# Fitting a nanobody to an actinomycete transcriptional regulator

How can flexible loops grip a surface that mixes greasy side chains with charged ones? On this transcriptional regulatory family protein from Actinomycetes, the site offers tryptophan, leucine and valine alongside arginine and histidine. A binder has to cover the nonpolar patches while leaving polar groups access to a partner or to water.

Target sequence: MIRDGREVHLTPTEWSMLAVLVRNRGKLVGQKELLHEVWGPAYSSETHYLRVYLAQLRRKLEIDPAHPKHLLTEAGMGYRFQE

Starting nanobody (VHH): QVQLVESGGGLVQAGGSLRLSCAASGRTSSINAMGWFRQAPGKEREIVGAIIWSVGVTYYADSVRGRVTISRDYAQNTVYLQMNSLKPEDTAVYYCAADTGKPRYHGLEPEAYDYWGQGTQVTVSS

Backbone model:
């Protein structure tokens, strides 16, 4: 479950990734699109960054990071924020 | 399209508290995030904290972390900045800002925000 923001500290990159996903809540955000929006257009193949930061966000925001309810992966396609 | 009005600034003694308010009006459904910034004389405008509007997740700059809290009132389209344990170094003009759709900026830099309030002065005396 996404916390109410108290006692959770996000880095600038974590903040940016979360903001993009929430702005597009309910919709798939593709890997390349997310890389571009968070790191800039020079980043198109560094999909490992997405996995690292999503794991960090889940650890900070999900009740059970291993079984996320809000920060979802759509395998091979991208990521989605579910309310 | 979005108007922001800050209130709550003033003079306070070191160690004191203030609560700033920022009321949003106009096309408020377009707001993705709200930020609080401050600018001291002779310094650049800097982030104090931000909130992702729909989910309430906050960010706080290291210089204020532990002393400030951002909260929101959904029904009133208002964001608050509660500041505690104020220091003379916190003296600045405080600005409320709204991000309504700039997709390529972090929500922590002034360039990410397209609407700004007029600012409210906070003065912390020693």
């Amino acid at each position: 479950m996404i916390r109410d923001g108290r006692e959770v500290h996000l880095t600038p990159t974590e903040w940016s990734m979360l903001a993009v996903l929430v702005r597009n809540r309910g919709k798939l955000v593709g890997q390349k699109e997310l890389l571009h929006e968070v790191w800039g257009p020079a980043y198109s193949s560094e999909t490992h960054y997405l996995r690292v930061y999503l794991a960090q966000l889940r650890r900070k925001l999900e009740i059970d990071p291993a079984h996320p309810k809000h920060l979802l992966t759509e395998a091979g396609m991208g990521y989605r924020f579910q309310e | 399209q979005v108007q922001l009005v800050e209130s709550g600034g003033g003079l306070v003694q070191a160690g004191g508290s203030l609560r700033l308010s920022c009321a949003a009006s106009g096309r408020t459904s377009s707001i993705n995030a709200m930020g609080w910034f401050r600018q001291a004389p002779g310094k650049e405008r800097e982030i104090v904290g931000a909130i992702i509007w729909s989910v309430g997740v906050t960010y706080y700059a290291d210089s204020v972390r532990g002393r400030v809290t951002i909260s929101r009132d959904y029904a009133q389209n208002t964001v608050y900045l509660q500041m505690n344990s104020l220091k003379p170094e916190d003296t600045a003009v405080y600005y409320c800002a709204a991000d309504t759709g700039k997709p390529r900026y972090h929500g922590l830099e002034p360039e990410a925000y397209d609407y700004w309030g007029q600012g409210t002065q906070v003065t912390v005396s020693s």

All structures and outcomes here come from computation, and no binding has been measured. Numbering runs sequentially along each chain rather than by an antibody scheme. Mutations are always in the binder, and each round is built on and compared with the best design so far.

At the start, binder A50, I52, Y59 and L108 surround target W15, while V55 and V57 extend the nonpolar contact. Binder D99 forms a salt bridge with target R23, and binder R65 and H106 hydrogen-bond to target H9 and S16, respectively.

## Round 1: N32->Y + V55->Y + P103->Y

In CDR2, V55 packs against target V22 and F81. N32 in CDR1 and P103 in CDR3 graze target R23, with P103 also near E37. With tyrosine at all three positions, predicted affinity falls.

Y32 rests on R23, Y55 reaches only the valine's partners, and Y103 stays marginal. Binder I52 loses target V22, and the H106 hydrogen bond disappears. The added bulk may unsettle the fit, though no single mutation can be blamed.

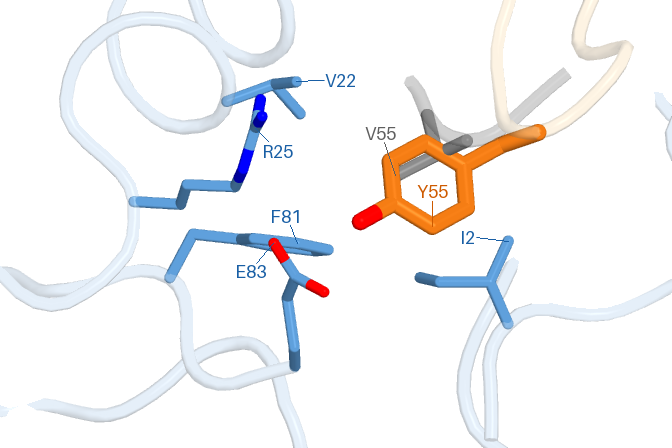
V55->Y near target V22, R25 and F81, with the old side chain gray, the new one orange and target residues blue. The close-ups each come from a single predicted structure, whose polar contacts are dashed; the text counts only contacts that most of the models share.

## Round 2: I52->Y

I52 in CDR2 nestles among target W15, L18, A19 and V22. The tyrosine variant is expected to be a much weaker binder.

The complex cannot be placed reliably. A hollow on a helix face that suits isoleucine probably has no room for a phenol ring.

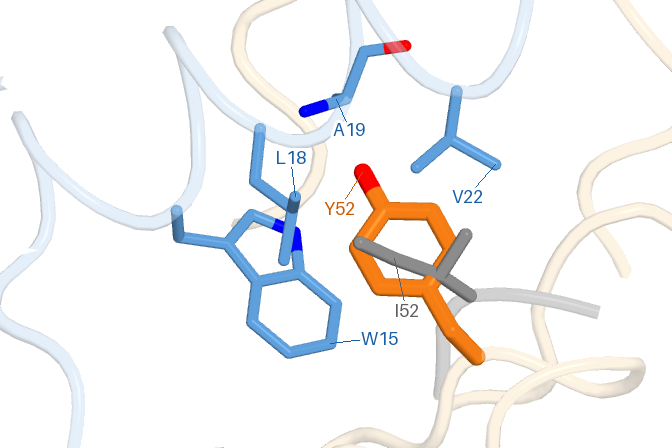
I52->Y beside target W15, L18, A19 and V22.

## Round 3: R104->P

R104 in CDR3 only brushes target E37. Proline leaves predicted affinity about level.

The faint contact persists, although binder H106 loses its hydrogen bond. The arginine's charge apparently contributes little, and the starting design stays.

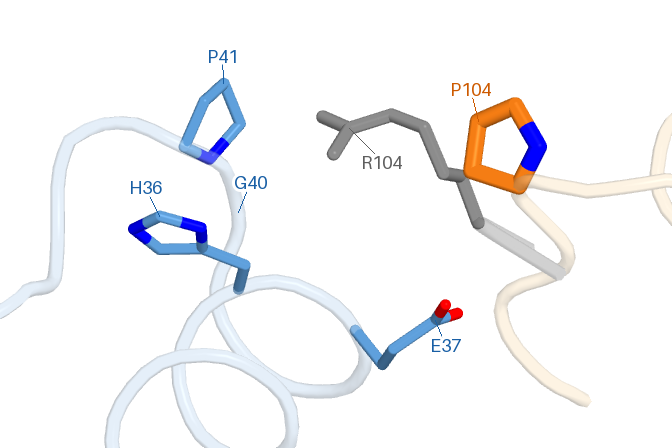
R104->P near target H36, E37, G40 and P41.

## Round 4: P103->Q

P103 lies at the fringe, by target R23 and E37. Glutamine makes little difference to predicted binding.

Q103 just reaches R23, and binder H106 lets go of target S16, which suggests that this polar contact is dispensable.

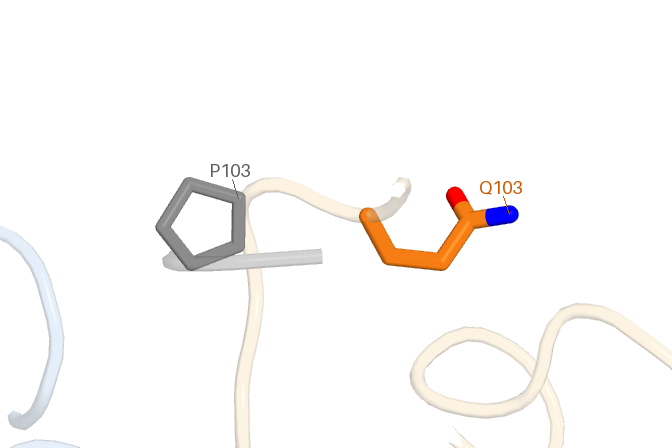
P103->Q, with the old binder overlaid on the new pose and no target residue close enough to draw.

## Round 5: S54->F

The small S54 in CDR2 scarcely reaches target V22 and R25. Phenylalanine is predicted to improve binding.

F54 packs against target V22, R25, F81 and E83. The ring likely covers nonpolar surface that serine left open, including the carbon stems of the charged residues. Although binder H106 loses target S16, this becomes the best design so far.

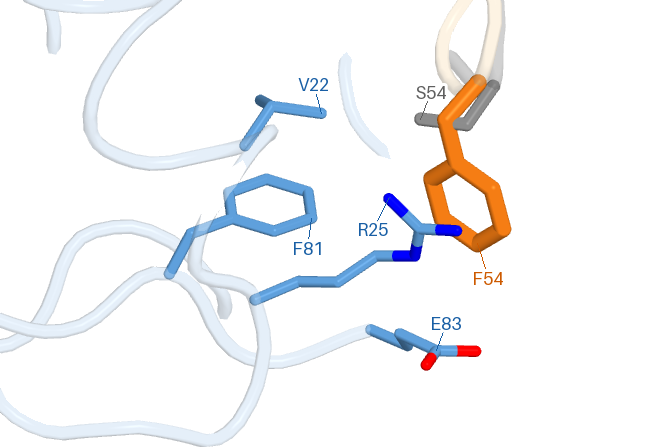
S54->F among target V22, R25, F81 and E83.

## Round 6: A33->N + G56->S + G101->S

Binder A33, G56 and G101 lightly touch target W15, G5 and R23, respectively. Predicted affinity is essentially unchanged.

N33 packs on W15, S56 finds no steady partner and S101 remains peripheral, while binder R65 loses its hydrogen bond to target H9. Small gains and losses may cancel. The set is not kept.

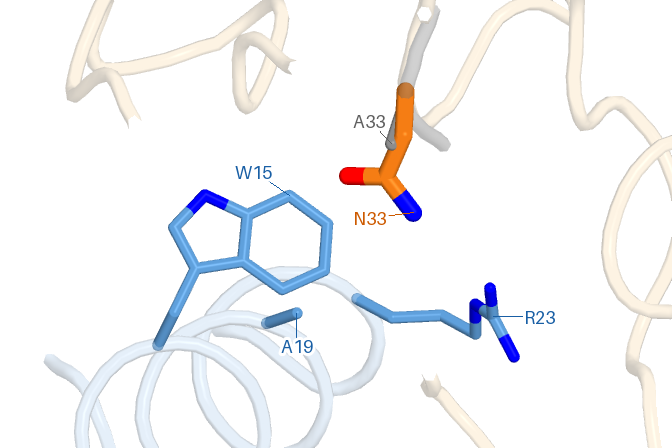
A33->N near target W15, A19 and R23.

## Round 7: Y59->R + P103->Y + G107->V

Y59 in CDR2 lies against target P12 and W15. In CDR3, P103 skims target R23 and E37, and G107 skims W15 and S16. Together the mutations are predicted to impair binding severely.

No dependable pose emerges. Replacing an aromatic ring with a charge beside W15 could be costly, as could crowding the glycine position, but these effects cannot be separated.

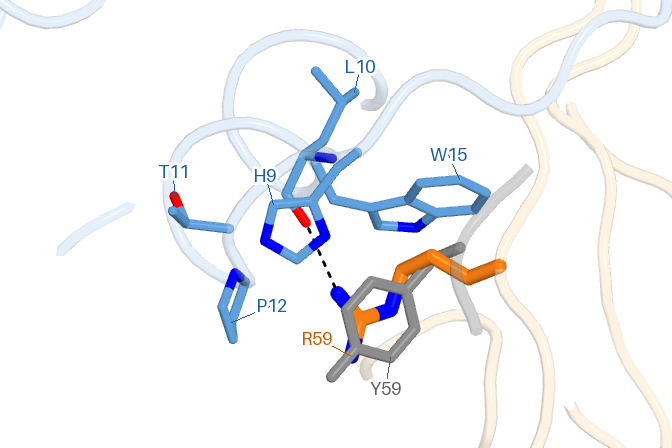
Y59->R near target H9, L10, P12 and W15.

## Round 8: V55->N + K102->T + Y105->H

V55 covers target V22 and F81, whereas K102 only grazes target R23, and Y105 grazes S16 and E37. Predicted affinity falls sharply.

The binding arrangement becomes uncertain. A polar amide on a greasy patch is a plausible cause, though the CDR3 mutations may contribute.

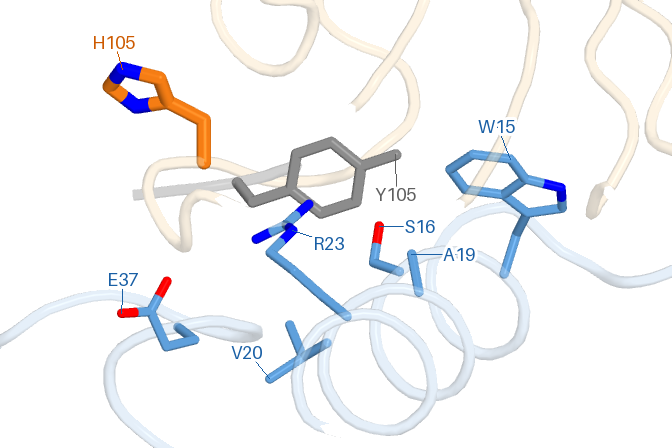
Y105->H near target S16, V20, R23 and E37.

## Round 9: G101->W

G101 in CDR3 is barely within reach of target R23. The tryptophan variant is expected to bind about as well.

W101 makes no lasting contact. A large ring seems to offer nothing without a surface to cover, and glycine stays.

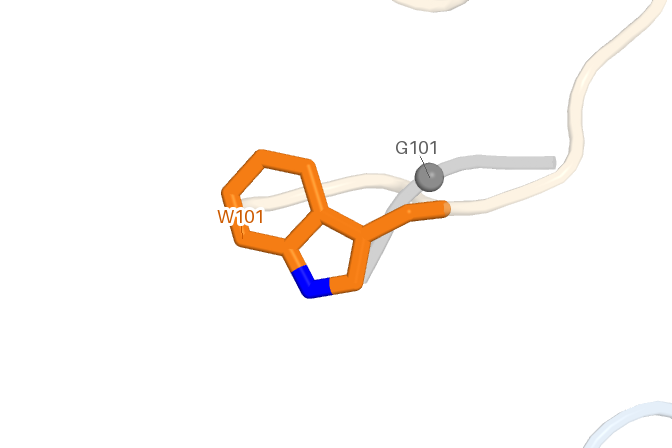
G101->W, with no target residue close enough to draw.

## Round 10: Y105->F

Y105 has only glancing contact with target S16 and E37. Removing its hydroxyl leaves predicted affinity roughly where it was.

F105 has no consistent partner, so the hydroxyl probably matters little. The mutation is not carried forward.

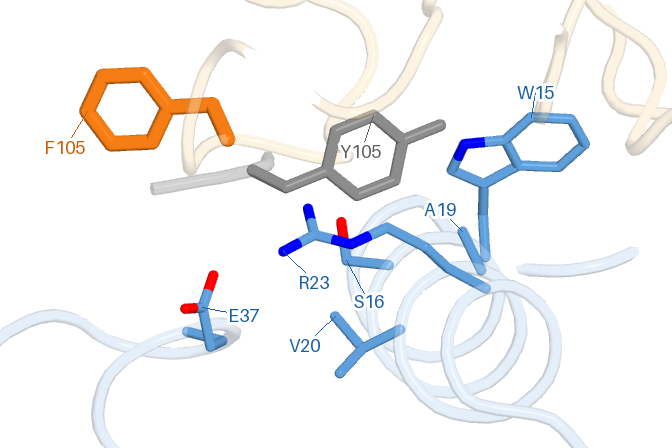
Y105->F near target S16, V20, R23 and E37.

## Round 11: A33->S

A33 in CDR1 sits at the edge of target W15. With serine, predicted affinity rises.

S33 now packs against the indole, with no new hydrogen bond to the target. A snugger fit may help, but N33 also reached W15 in round 6 without a net gain, so contact alone is an incomplete explanation. S33 joins F54 in the best design so far.

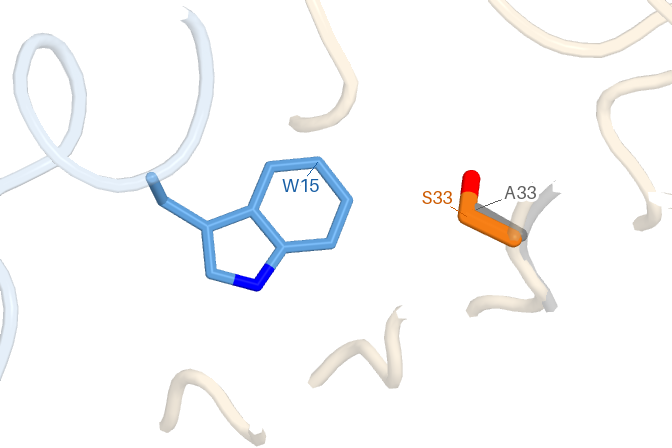
A33->S beside target W15.

## Round 12: P103->Y

P103 now brushes only target E37. Tyrosine, introduced alone, is predicted to impair binding.

Y103 finds no stable contact, and binder S33 slips off target W15. Removing proline may alter the loop enough to disturb nearby packing.

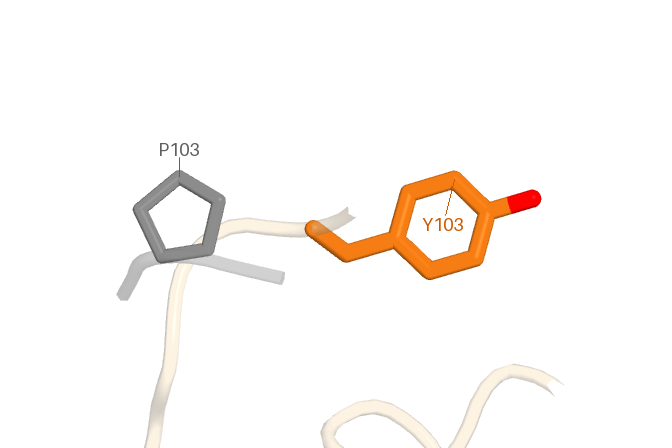
P103->Y, with the old binder overlaid on the new pose and no target residue close enough to draw.

## Round 13: V55->F + T58->A + P103->Y

V55 rests on target V22 and F81, T58 grazes target V8 and W15, and P103 grazes target E37. This variant is expected to be a much stronger binder.

The interface rearranges. F55 settles among target L18, L61, H70, L71 and F81. A58 forms a backbone-to-backbone hydrogen bond with target L10, and Y103 makes a backbone hydrogen bond to target R23. Binder N32 gains a hydrogen bond to target R25, F54 trades target V22 and R25 for H70, and V57 trades target L18 for V8.

The ring at 55 may fill a largely nonpolar pocket while the smaller residue at 58 lets the backbones approach. Neither is tested alone, and P103->Y was unfavorable by itself, so credit belongs to the combination. All three are carried forward.

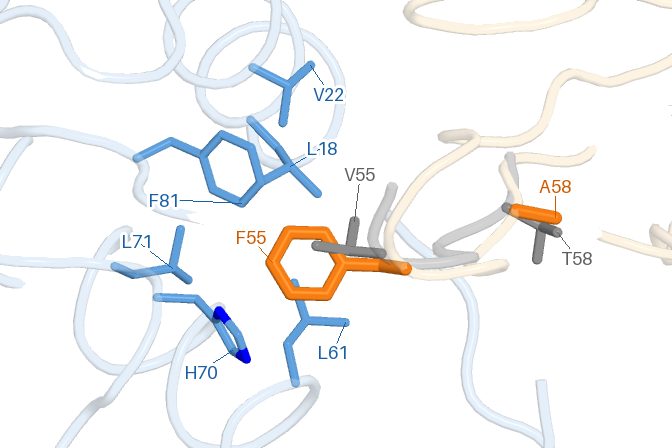
V55->F + T58->A, with the old binder overlaid on the new pose and target L18, L61, H70, L71 and F81 drawn.

## Round 14: Y59->T

Y59 packs against target P12 and W15. Predicted affinity falls with threonine.

T59 keeps W15 and hydrogen-bonds to the backbone of target L10, while binder G56 gains a backbone bond with target M1. Contact with P12 is lost, however. The new bonds apparently do not make up for the ring's broad coverage.

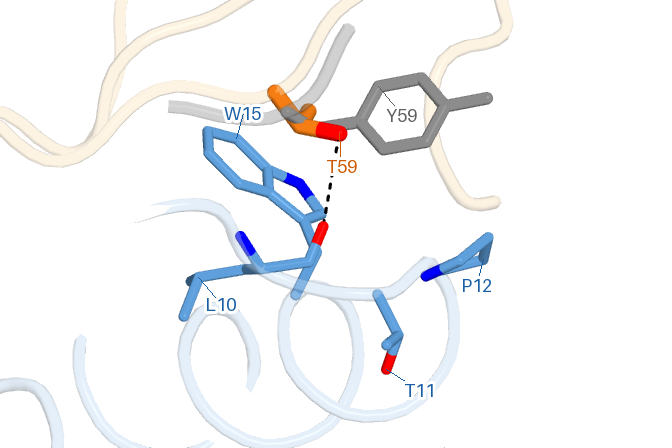
Y59->T near target L10, T11, P12 and W15.

## Round 15: I52->P

I52 still contacts target W15, L18, A19 and V22. Proline is predicted to impair binding greatly.

P52 touches target L10, W15 and L18 but misses A19 and V22. Binder F54 swings back to target V22 and R25, leaving H70, and F55 loses target L71. Proline probably underfills the hollow and distorts CDR2.

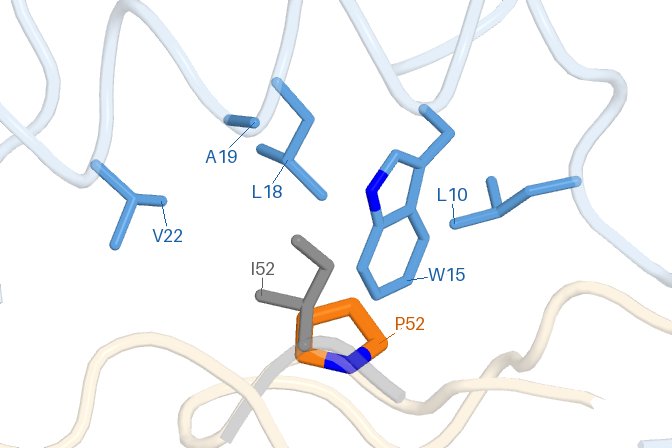
I52->P among target L10, W15, L18, A19 and V22.

## Round 16: N32->W + A58->E + D99->Y

N32 packs on target R23 and hydrogen-bonds to R25, A58 pairs with the backbone of target L10, and D99 holds the salt bridge to R23. Predicted affinity drops steeply.

No convincing pose is found. The arginines lose their small polar partners and a charge arrives beside the backbone pairing, and either could be responsible.

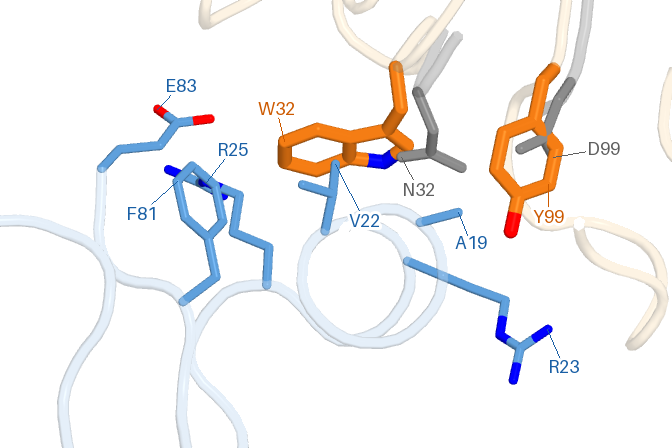
N32->W + D99->Y near target V22, R23, R25 and F81.

## Round 17: F55->D + R104->T + L108->Y

F55 occupies the pocket lined by target L18, L61, H70, L71 and F81. R104 skims target R23, and L108 leans on target W15. A far weaker binder is expected.

The modelled complex is unreliable. Burying a carboxylate among leucines would be expensive, although the other mutations may share the blame.

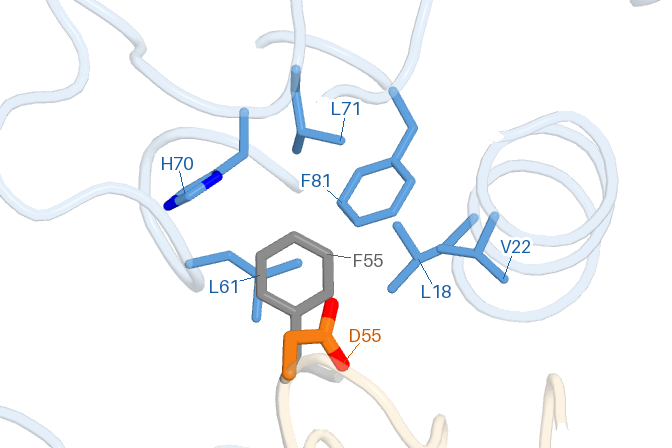
F55->D, with the variant overlaid on the earlier design's pose and target L18, L61, H70, L71 and F81 drawn.

## Round 18: A50->M + F54->D + G107->S

A50 packs on target W15, F54 covers target H70, F81 and E83, and G107 brushes target W15 and S16. The set is predicted to impair binding heavily.

Again the pose is unresolved. Aspartate gives up aromatic packing and may repel E83, while methionine may crowd W15.

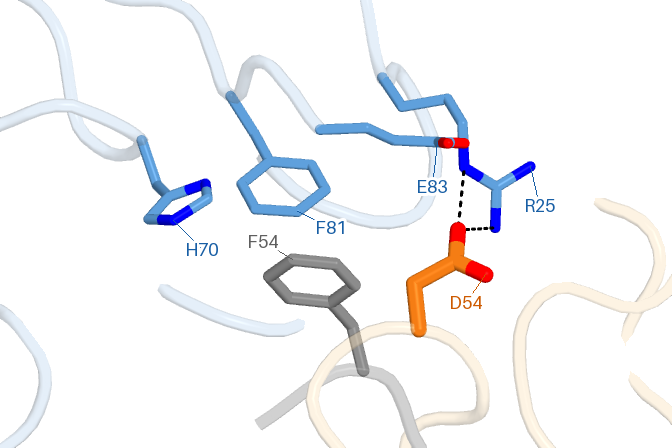
F54->D near target R25, H70, F81 and E83.

## Round 19: V57->L

V57 in CDR2 contacts target M1, V8, H9, L10 and L61. Leucine lowers predicted affinity.

L57 retains these partners except H9, and binder F55 loses target L71. The longer side chain may nudge the neighboring ring partly out of its pocket.

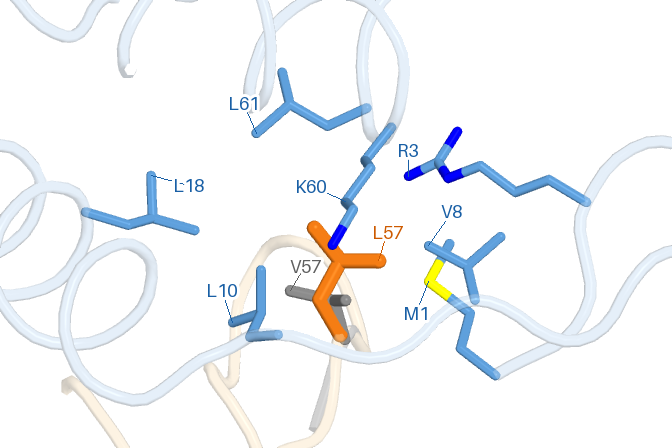
V57->L near target M1, V8, L10, L18 and L61.

## The final design

The overall best is the round 13 design, carrying A33->S + S54->F + V55->F + T58->A + P103->Y. It has a confidently modelled interface and is expected to be a much stronger binder than the start.

Final sequence: QVQLVESGGGLVQAGGSLRLSCAASGRTSSINSMGWFRQAPGKEREIVGAIIWFFGVAYYADSVRGRVTISRDYAQNTVYLQMNSLKPEDTAVYYCAADTGKYRYHGLEPEAYDYWGQGTQVTVSS

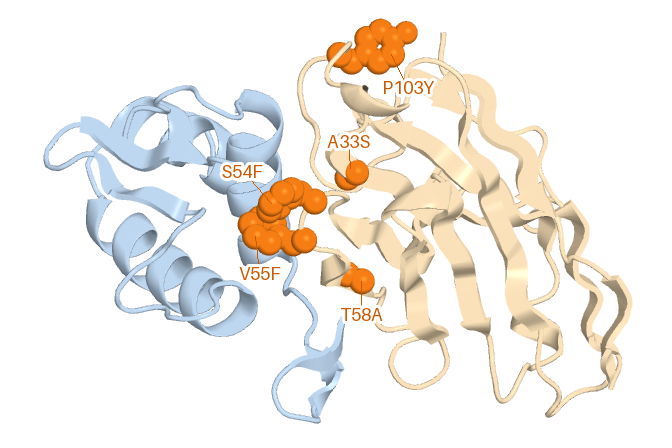
The final complex, with the target pale blue, the binder pale orange and the side chains that differ from the start as orange spheres.

## What this target wants

The predictions favor an interface carried mainly by nonpolar CDR2 side chains. Binder position 52 suits isoleucine against the target helix bearing W15, L18, A19 and V22. Phenylalanine at 54 covers target H70 and F81, and another at 55 reaches toward L61 and L71 when accompanied by A58 and Y103. Compact V57 fits beside them. Target W15 is best enclosed by small S33 and A50, aromatic Y59 and aliphatic L108.

Around this core, the favored design pairs binder D99 and N32 with target R23 and R25, and adds backbone hydrogen bonds through A58 and Y103. Single substitutions at binder 101, 104 and 105 make little predicted difference.

The predictions argue against tyrosine or proline at 52, leucine at 57, and trading the ring at 59 for a hydrogen bond. Aspartate at 54 and aspartate or asparagine at 55 also look risky, though they appear only in combinations. Added bulk is favored where it has target surface to cover and leaves neighboring contacts room to form.